Recognition of a CFEM domain-containing protein by an antibody Fv

The target was a CFEM domain-containing protein from Sordariomycetes fungi, and the sequence used may represent one domain of it.

Target sequence: MQFKTVLVALVAAVASAQDISKIPICAISCFLNNTSGTGCSSVFDFKCLCGNAPYFGRVQACATTACSAADQAKTLAWAKGTCSSVGVPLPE

Starting design: VH: QVQLVQSGAEVKKPGASVKVSCKAFGYSFRYLYIHWVRQAPGQGLEWVGWIAIENGETRYAQKFQGRVTMTRDTSISTAYMELSRLRSDDTAVYYCARAYAIQRNILDSWGQGTMVTVSS VL: DIQMTQSPSSVSASVGDRVTIACQASQYISSKLNWYQQRPGKAPQLLIYAGDSLHSGVPSRFSGSGSGTDFTLTINSLQPEDFATYYCQQSYSEPVTFGGGTKLEIK

A model of the two together, with the target as the first chain:
């Protein structure tokens, strides 16, 4: 089984939704390390993840300690834009 | 924060090979790309290539194609670069650097460097 | 391959000065330009990513600007620890390429 295409496809899907180069680096591990219990197939499967409110609660809590206030705001905006673009918008 | 710790300095003769290790500490090793970048004494930075940790895919700068092999061992969170048929102009500090896969060419943390000296 | 041209190759400045370093790509790279600081005998460290994003822990006196092919690193009110070599690097495509560096020296 070739794992190369899974990661590339996930990155491409995220890139088509929002500029992934603008995700605050301080928040990336928050997205990666909080996927337990989501039932989603990969750590950047946002079509699946955006439907999981507890996941985004954990990401937000993580970013509060890992990122500056400005980067927290950028992270939230990025997440909202991404979830809207995959058709599973985050609640207001 | 993930830290990268590299193996120690190497002295080699022309024609030999060298294998440098880069151990990642922290979480998320699977979702990294590890880059290798070298710097000859008094010179700038030169990209050697990267390895995608999840699937082992590699990309090498053309000048190293056929002489470099990058590998990883996920069980010990370690990436390797092996450079063969060494020449004196391969003398350099070799850095590993990490990128998260979703930002695969942004090198946000660097190892301390490994000096490789090639002399007759 | 995308060639990165950095200028000046060196600059002499005093503590408290403002310094601007330029980087030009040989072709369009969007905002996919990163800046690194390398102190003598040390590994490079990321300062700015994606053209203008400040990396965690980097002082606010550092800023980046530009898009397309022309990029600038600005250091306001130089401090003694800022005397180092600075590299730009495009993250647009492989092979990854660096500028030739700008050595910032104390006047």
């Amino acid at each position: 089984m070739q794992f190369k295409t899974v990661l590339v496809a996930l990155v491409a899907a995220v890139a088509s939704a929002q500029d992934i180069s603008k995700i605050p680096i301080c928040a990336i591990s928050c997205f990666l390390n909080n996927t337990s219990g989501t039932g989603c197939s990969s750590v950047f499967d946002f079509k699946c993840l955006c439907g999981n409110a507890p996941y985004f609660g954990r990401v937000q809590a993580c970013a509060t300690t890992a990122c500056s206030a400005a980067d927290q705001a950028k992270t939230l905006a990025w997440a909202k834009g991404t979830c809207s673009s995959v058709g599973v918008p985050l609640p207001e | 924060q993930v830290q990268l710790v590299q193996s120690g300095a190497e002295v080699k003769k022309p024609g030999a090979s060298v294998k440098v290790s880069c151990k990642a500490f922290g979480y998320s090793f699977r979702y990294l790309y590890i880059h290798w970048v070298r710097q000859a004494p008094g010179q700038g930075l030169e990209w050697v290539g990267w390895i995608a940790i999840e699937n082992g895919e590699t990309r090498y700068a053309q000048k190293f194609q056929g002489r470099v092999t990058m590998t990883r061992d996920t069980s010990i969170s370690t990436a390797y670069m092996e450079l063969s048929r060494l020449r004196s102009d391969d003398t350099a500090v070799y850095y590993c650097a990490r990128a998260y896969a979703i930002q695969r060419n942004i090198l946000d943390s660097w190892g301390q460097g490994t000096m490789v000296t090639v002399s007759s | 391959d995308i060639q990165m041209t950095q200028s000046p190759s060196s600059v002499s400045a005093s503590v408290g000065d403002r310094v601007t370093i330029a980087c030009q790509a040989s072709q369009y790279i969007s905002s996919k330009l990163n800046w690194y600081q390398q102190r003598p005998g040390k590994a490079p460290q990321l300062l700015i990513y994606a053209g203008d994003s400040l990396h965690s822990g980097v002082p606010s006196r550092f800023s980046g600007s530009g898009s397309g092919t022309d990029f600038t690193l600005t250091i306001n009110s130089l401090q003694p620890e800022d005397f180092a070599t600075y590299y730009c690097q495009q993250s647009y495509s492989e092979p990854v390429t660096f500028g030739g560096g700008t050595k910032l020296e104390i006047k």

Every structure and outcome here reflects a computed view of the interface, not a laboratory measurement. The prefixes H: and L: mark the binder's heavy and light chains, and target residues have no prefix. Numbering is sequential along each chain.

The starting design met a largely hydrophobic surface. From CDR-H3, H:Tyr100 lay across Ile25, Ile28 and Leu32, H:Ile102 touched Ile28 and Phe44, and H:Gln103 hydrogen-bonded to the target backbone. H:Asp108, L:Tyr49 and L:His55 also gathered around Ile25. CDR-H1 reached Leu32, Asn33 and Val43, while L:Asp52 formed a salt bridge with Lys22.

1. The first design had phenylalanine in place of L:Lys32 and aspartate in place of L:Tyr49. The CDR-L1 lysine had grazed Asp19 and Ser21, while the framework tyrosine had rested on Ile25 and hydrogen-bonded to its backbone. The variant was predicted to be a far worse binder than the starting design. It could not be placed reliably on the target, so contacts could not explain the loss or assign it to either substitution.

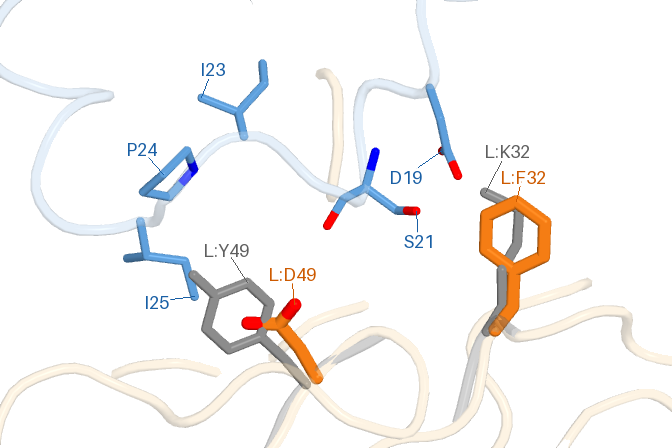
Aspartate in place of L:Tyr49 and phenylalanine in place of L:Lys32 are overlaid on the earlier pose near Asp19, Ser21 and Ile25, with old side chains gray, new ones orange and target residues blue. These views use one predicted model apiece and draw its polar contacts as dashes; the description keeps to bonds found in a majority of the models.

2. Aspartate in place of H:Ile106, in CDR-H3, was paired with glutamine in place of L:Ala50, in CDR-L2. The isoleucine had brushed Ser21 and Ile25. The alanine had touched Ser21 and Lys22, its backbone hydrogen-bonding to the latter. Compared with the starting design, this binder showed a loss of predicted affinity. The glutamine kept the Lys22 contacts and the aspartate grazed Ile25, but H:Ile102 left Ile28 and H:Gln103 lost its bonds to Ile20 and Ser21. Although H:Tyr100 gained Ser29, the pair probably unsettled CDR-H3.

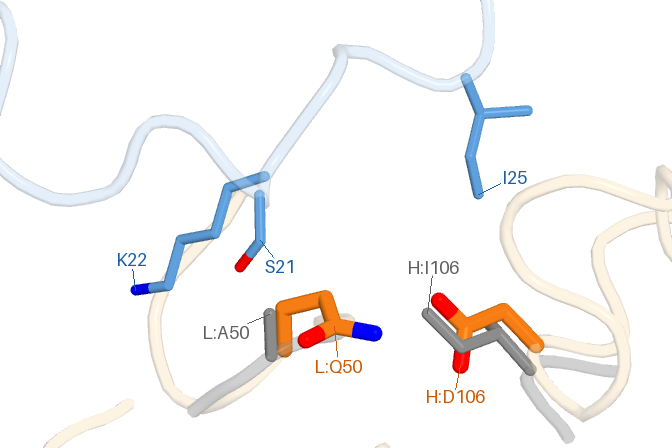
Glutamine in place of L:Ala50 and aspartate in place of H:Ile106 appear with Ser21, Lys22 and Ile25.

3. Phenylalanine in place of H:Asn55 accompanied valine in place of L:Tyr49. The CDR-H2 asparagine had made no lasting target contact, whereas the tyrosine had held Ile25. Together the substitutions strongly disfavored predicted binding, and no dependable pose emerged. Removal of the tyrosine was a plausible cause, though this design did not isolate it.

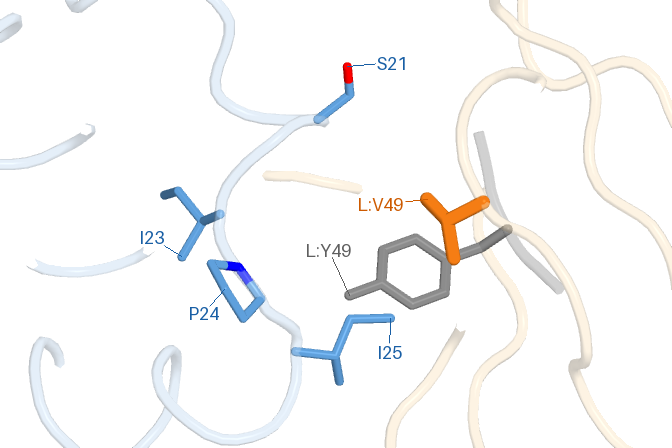
Valine in place of L:Tyr49 is shown near Ile23, Pro24 and Ile25.

4. The next design carried tyrosine in place of H:Ile102, the CDR-H3 residue touching Ile28 and Phe44. It was expected to bind more avidly than the starting design and became the best design so far. The tyrosine lay against Ile20, Ile23, Phe31, Leu32, Val43, Phe44 and Phe46, and hydrogen-bonded to the Val43 backbone. Elsewhere, H:Tyr100 gained Ser29 and L:Ala50 lost Ser21. The ring apparently filled a hydrophobic pocket that isoleucine had only begun to enter, with the hydroxyl finding a polar partner.

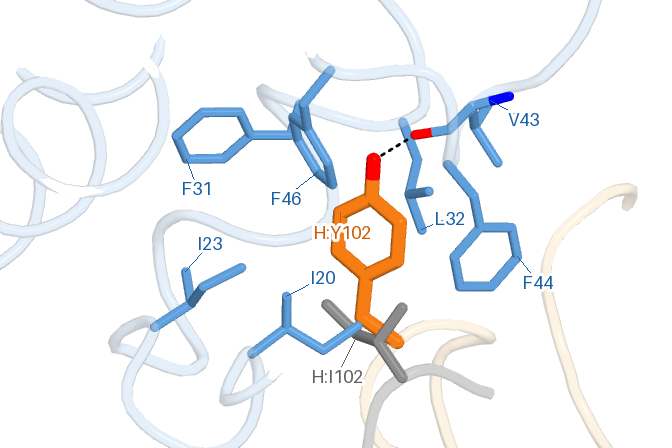
Tyrosine in place of H:Ile102 is shown among Ile20, Ile23, Phe31, Leu32, Val43, Phe44 and Phe46.

5. Leucine in place of L:Tyr49 was tried alone, changing the residue that lay on Ile25 and bonded to its backbone. This variant was predicted to be a much worse binder than the best design so far. It had no reliable pose to inspect, but the result suggested that hydrophobic bulk could not stand in for the tyrosine's ring and hydroxyl.

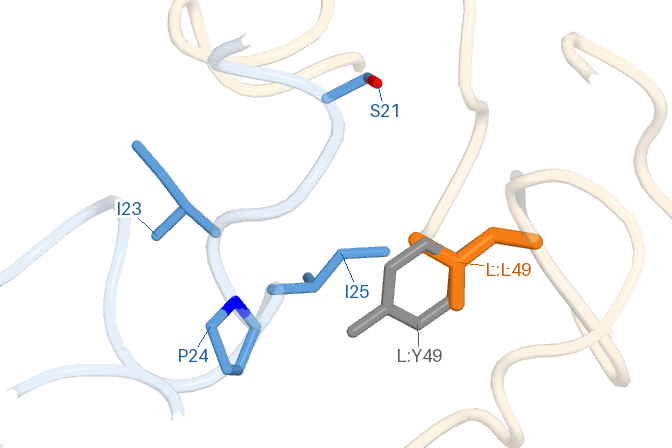
Leucine in place of L:Tyr49 is overlaid on the earlier pose beside Ile23, Pro24 and Ile25.

6. Asparagine in place of L:Ser31, in CDR-L1, came with aspartate in place of L:Ser53, in CDR-L2. Neither serine had touched the target consistently. Relative to the best design so far, the binder showed a gain in computed affinity, and both substitutions were carried forward with H:Tyr102. L:Asn31 hydrogen-bonded to Asp19, and L:Asp53 formed salt bridges with Lys22 and Lys74. The unchanged L:Lys32 now made a salt bridge with Asp19 and both packed against and hydrogen-bonded to Ser21. Better polar complementarity probably explained the gain, though neither substitution could be credited alone.

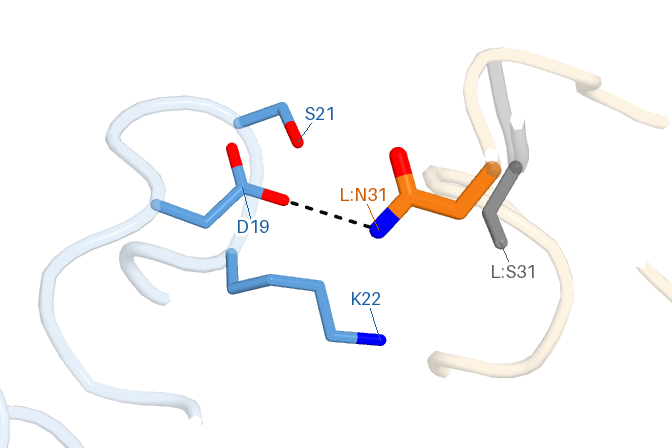
Asparagine in place of L:Ser31 appears with Asp19, Ser21 and Lys22.

7. Tyrosine was put in place of H:Gln103, which had touched Ser21 and Ile28 and hydrogen-bonded to the backbones of Ile20, Ser21 and Ile23. The substitution strongly disfavored modelled binding. Tyrosine lay against Ile23, Ile25 and Ile28 but kept only the bond to Ile23, and the light chain lost contacts with Asp19 and Ser21. The slender glutamine amide seemed to fit this stretch of backbone in a way that a bulky ring could not.

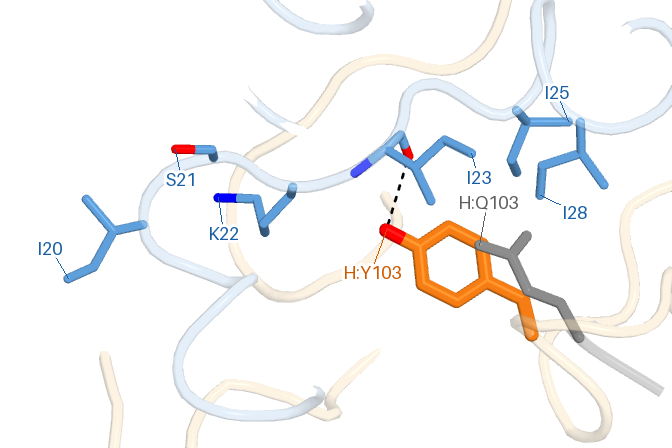
Tyrosine in place of H:Gln103 is shown with Ile20, Ser21, Ile23, Ile25 and Ile28.

8. Leucine in place of H:Tyr100 removed a ring that had spanned Ile25, Ile28, Ser29 and Leu32. This design was expected to bind about as avidly as the best design so far, and tyrosine was retained. Leucine touched only Ile28 and Leu32, while H:Ala101 settled against Leu32. Nonpolar cover of this helical face was apparently sufficient.

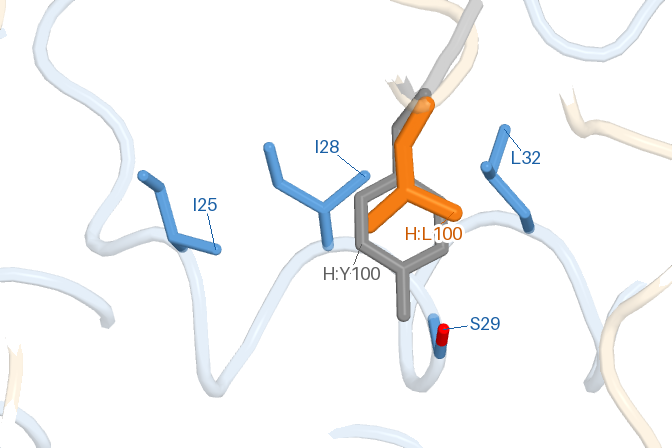
Leucine in place of H:Tyr100 is drawn with Ile25, Ile28, Ser29 and Leu32.

9. Glutamate in place of L:Asp53 lengthened the side chain paired with Lys22 and Lys74. The variant was predicted to be about as good a binder as the best design so far and was not adopted. Both salt bridges persisted, the glutamate lay against Lys22, and L:Tyr49 gained a bond to the Ile23 backbone. The flexible lysines could presumably accommodate a carboxylate at either length.

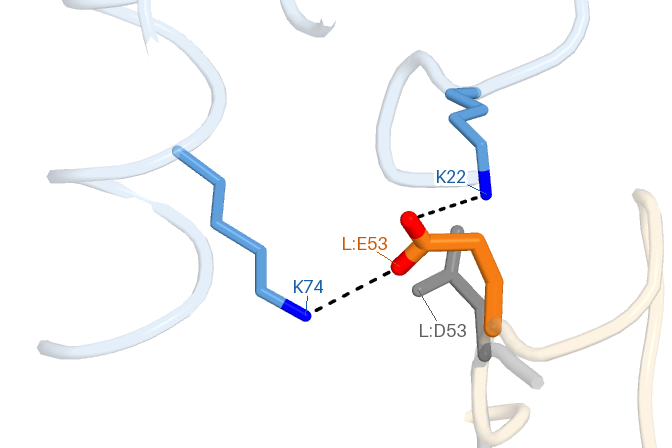
Glutamate in place of L:Asp53 appears with Lys22 and Lys74.

10. Glutamate was next put in place of H:Asp108, a CDR-H3 residue resting on Ile25. Compared with the best design so far, the binder showed essentially no change in predicted affinity, and aspartate stayed. Glutamate made the same contact, so its extra length seemed to offer nothing.

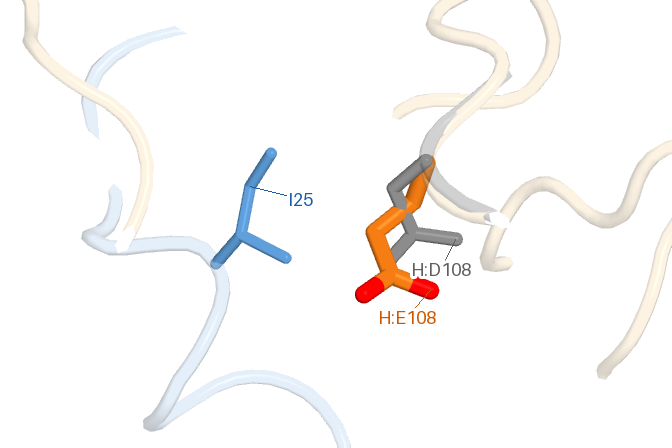
Glutamate in place of H:Asp108 is shown beside Ile25.

11. Isoleucine in place of L:Tyr49 was combined with glutamine in place of L:His55, in CDR-L2. Both original residues had lain against Ile25, the tyrosine also bonding to its backbone. The pair greatly disfavored predicted binding. Isoleucine merely skimmed Ser21, glutamine scarcely reached Ile25, and L:Ala50 lost its Ser21 contact and its bond to Lys22. The glutamine's share was unknown, but the loss fitted the earlier evidence that tyrosine mattered here.

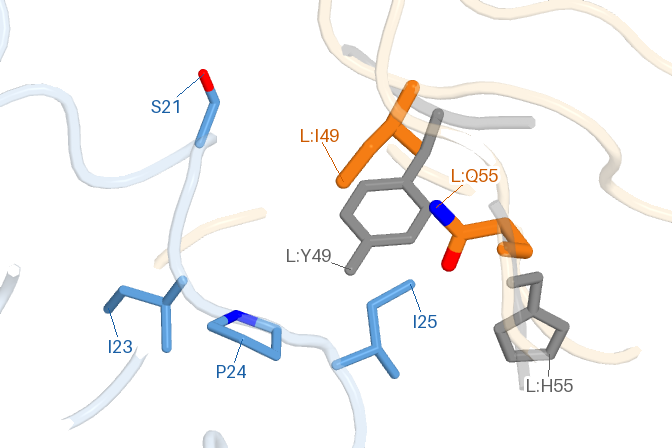
Isoleucine in place of L:Tyr49 and glutamine in place of L:His55 appear with Ser21, Ile23, Pro24 and Ile25.

12. Isoleucine in place of H:Ala101 enlarged a CDR-H3 residue that had only brushed Leu32 and Phe44. The design was expected to bind more avidly than the best design so far, and the substitution was carried forward. Isoleucine made full contact with both residues, probably burying nonpolar surface that a methyl group could not cover.

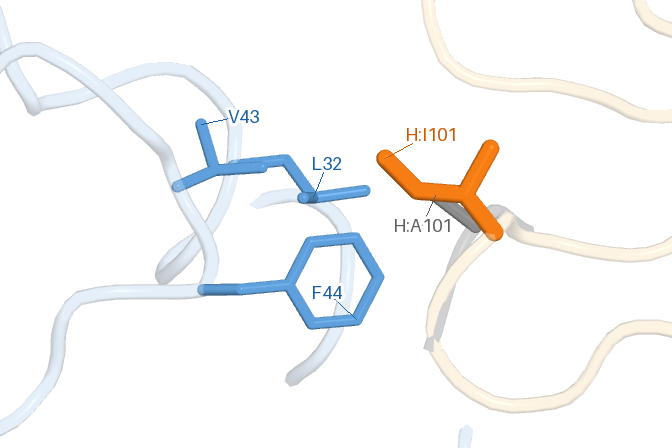
Isoleucine in place of H:Ala101 is drawn with Leu32, Val43 and Phe44.

13. Methionine was put in place of H:Tyr102, which bonded to the Val43 backbone and by now counted Ile28 among its pocket contacts. The variant was predicted to be a worse binder than the best design so far. Methionine reached Ile20, Ile28, Phe31, Leu32 and Phe44, but not Ile23, Val43 or Phe46. Incomplete filling and the missing hydrogen bond were the likely costs.

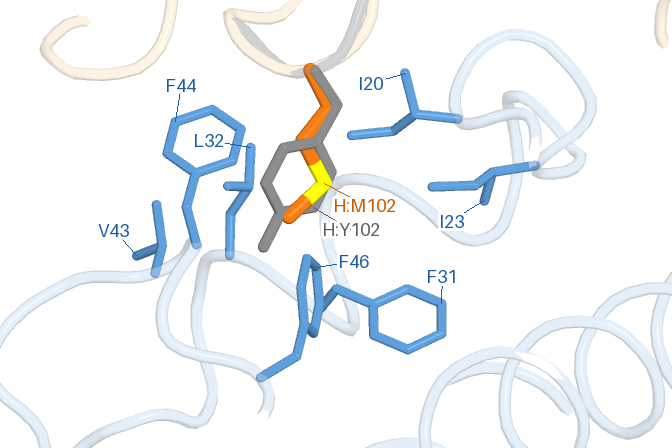
Methionine in place of H:Tyr102 is shown among Ile20, Ile23, Phe31, Leu32, Val43, Phe44 and Phe46.

14. Glutamine was tried in place of H:Ser28, in CDR-H1. The serine had initially hydrogen-bonded to Asn33 but now only grazed it. Against the best design so far, computed affinity was about unchanged, and serine remained. Glutamine rested on Asn33, a contact that seemed to contribute little.

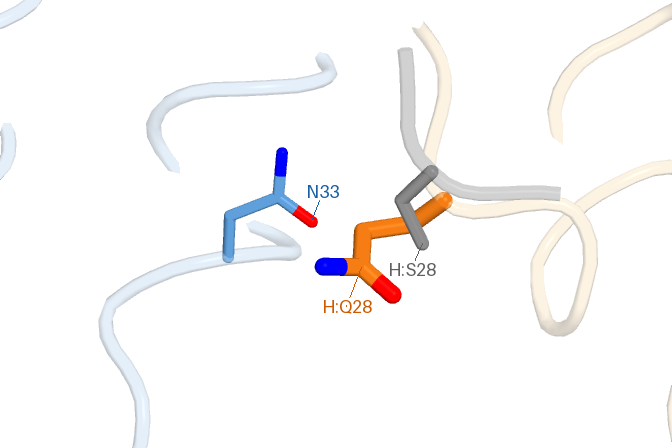
Glutamine in place of H:Ser28 appears beside Asn33.

15. Arginine in place of H:Tyr31 changed a CDR-H1 residue lying on Leu32 and Val43. The substitution had a roughly neutral influence on predicted binding and was not kept. Arginine touched Leu32 alone, suggesting that the Val43 contact was dispensable from this position.

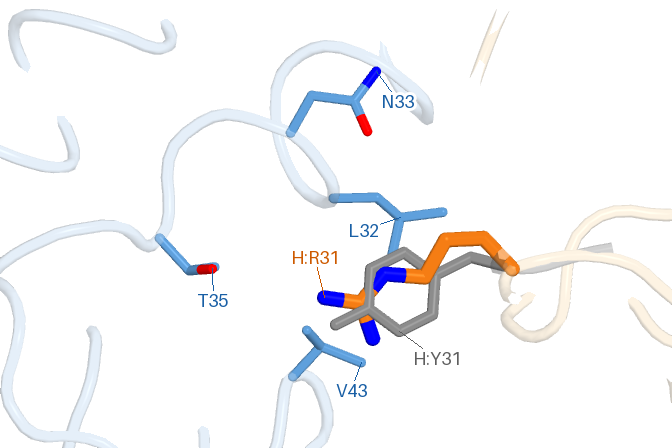
Arginine in place of H:Tyr31 is drawn with Leu32, Asn33, Thr35 and Val43.

16. Isoleucine in place of H:Tyr102 restored the starting residue where tyrosine had spanned the pocket and bonded to Val43. This design was expected to bind far less avidly than the best design so far. Isoleucine again touched only Ile28 and Phe44, and H:Tyr100 lost Ile25. The substitutions adopted in the meantime apparently could not compensate for a poorly filled pocket.

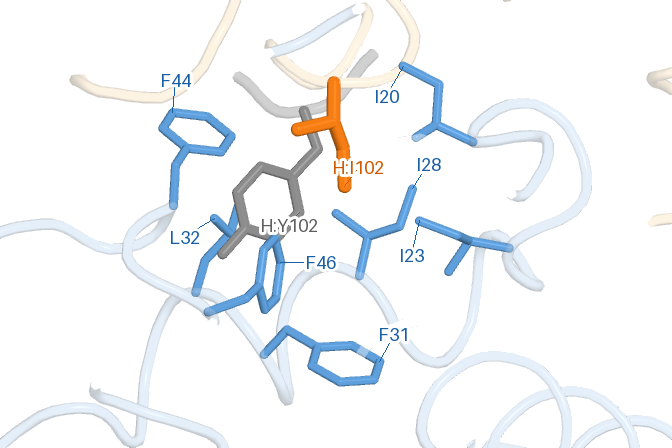
Isoleucine in place of H:Tyr102 is shown among Ile20, Ile23, Ile28, Phe31, Leu32, Phe44 and Phe46.

The best design overall was the twelfth, which differed from the start by carrying H:Ile101, H:Tyr102, L:Asn31 and L:Asp53. It was predicted to bind far better than the starting design, and its interface was modelled with confidence.

Final design: VH: QVQLVQSGAEVKKPGASVKVSCKAFGYSFRYLYIHWVRQAPGQGLEWVGWIAIENGETRYAQKFQGRVTMTRDTSISTAYMELSRLRSDDTAVYYCARAYIYQRNILDSWGQGTMVTVSS VL: DIQMTQSPSSVSASVGDRVTIACQASQYISNKLNWYQQRPGKAPQLLIYAGDDLHSGVPSRFSGSGSGTDFTLTINSLQPEDFATYYCQQSYSEPVTFGGGTKLEIK

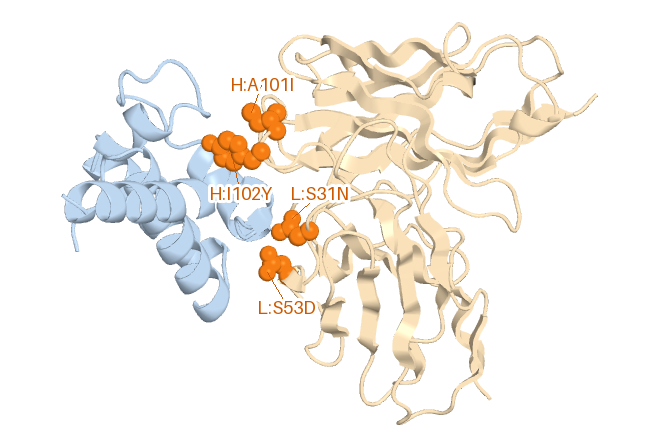
The whole final complex is shown with the target pale blue, the binder pale orange and the side chains that differ from the start as orange spheres.

The predictions favored a binder that filled the target's hydrophobic pocket while hydrogen-bonding to its backbone. H:Tyr102 did both, outperforming methionine and especially isoleucine, and H:Ile101 added nonpolar bulk against Leu32 and Phe44. The amide of H:Gln103 suited the backbone from Ile20 to Ile23, and the ring and hydroxyl of L:Tyr49 suited Ile25. At the polar edge, the predictions favored L:Asn31 together with either acidic residue at L:53, an arrangement that paired L:Asn31 and L:Lys32 with Asp19 and set a carboxylate against Lys22 and Lys74.

There was more latitude at H:28, H:31, H:100 and H:108, where the one alternative tried at each left predicted binding about the same. The changes to avoid were a smaller, nonaromatic side chain at H:102, tyrosine at H:103, aspartate at H:106 combined with glutamine at L:50, and aliphatic or acidic replacements for L:Tyr49. Although that tyrosine belonged to the framework, every design lacking it was predicted to bind far worse.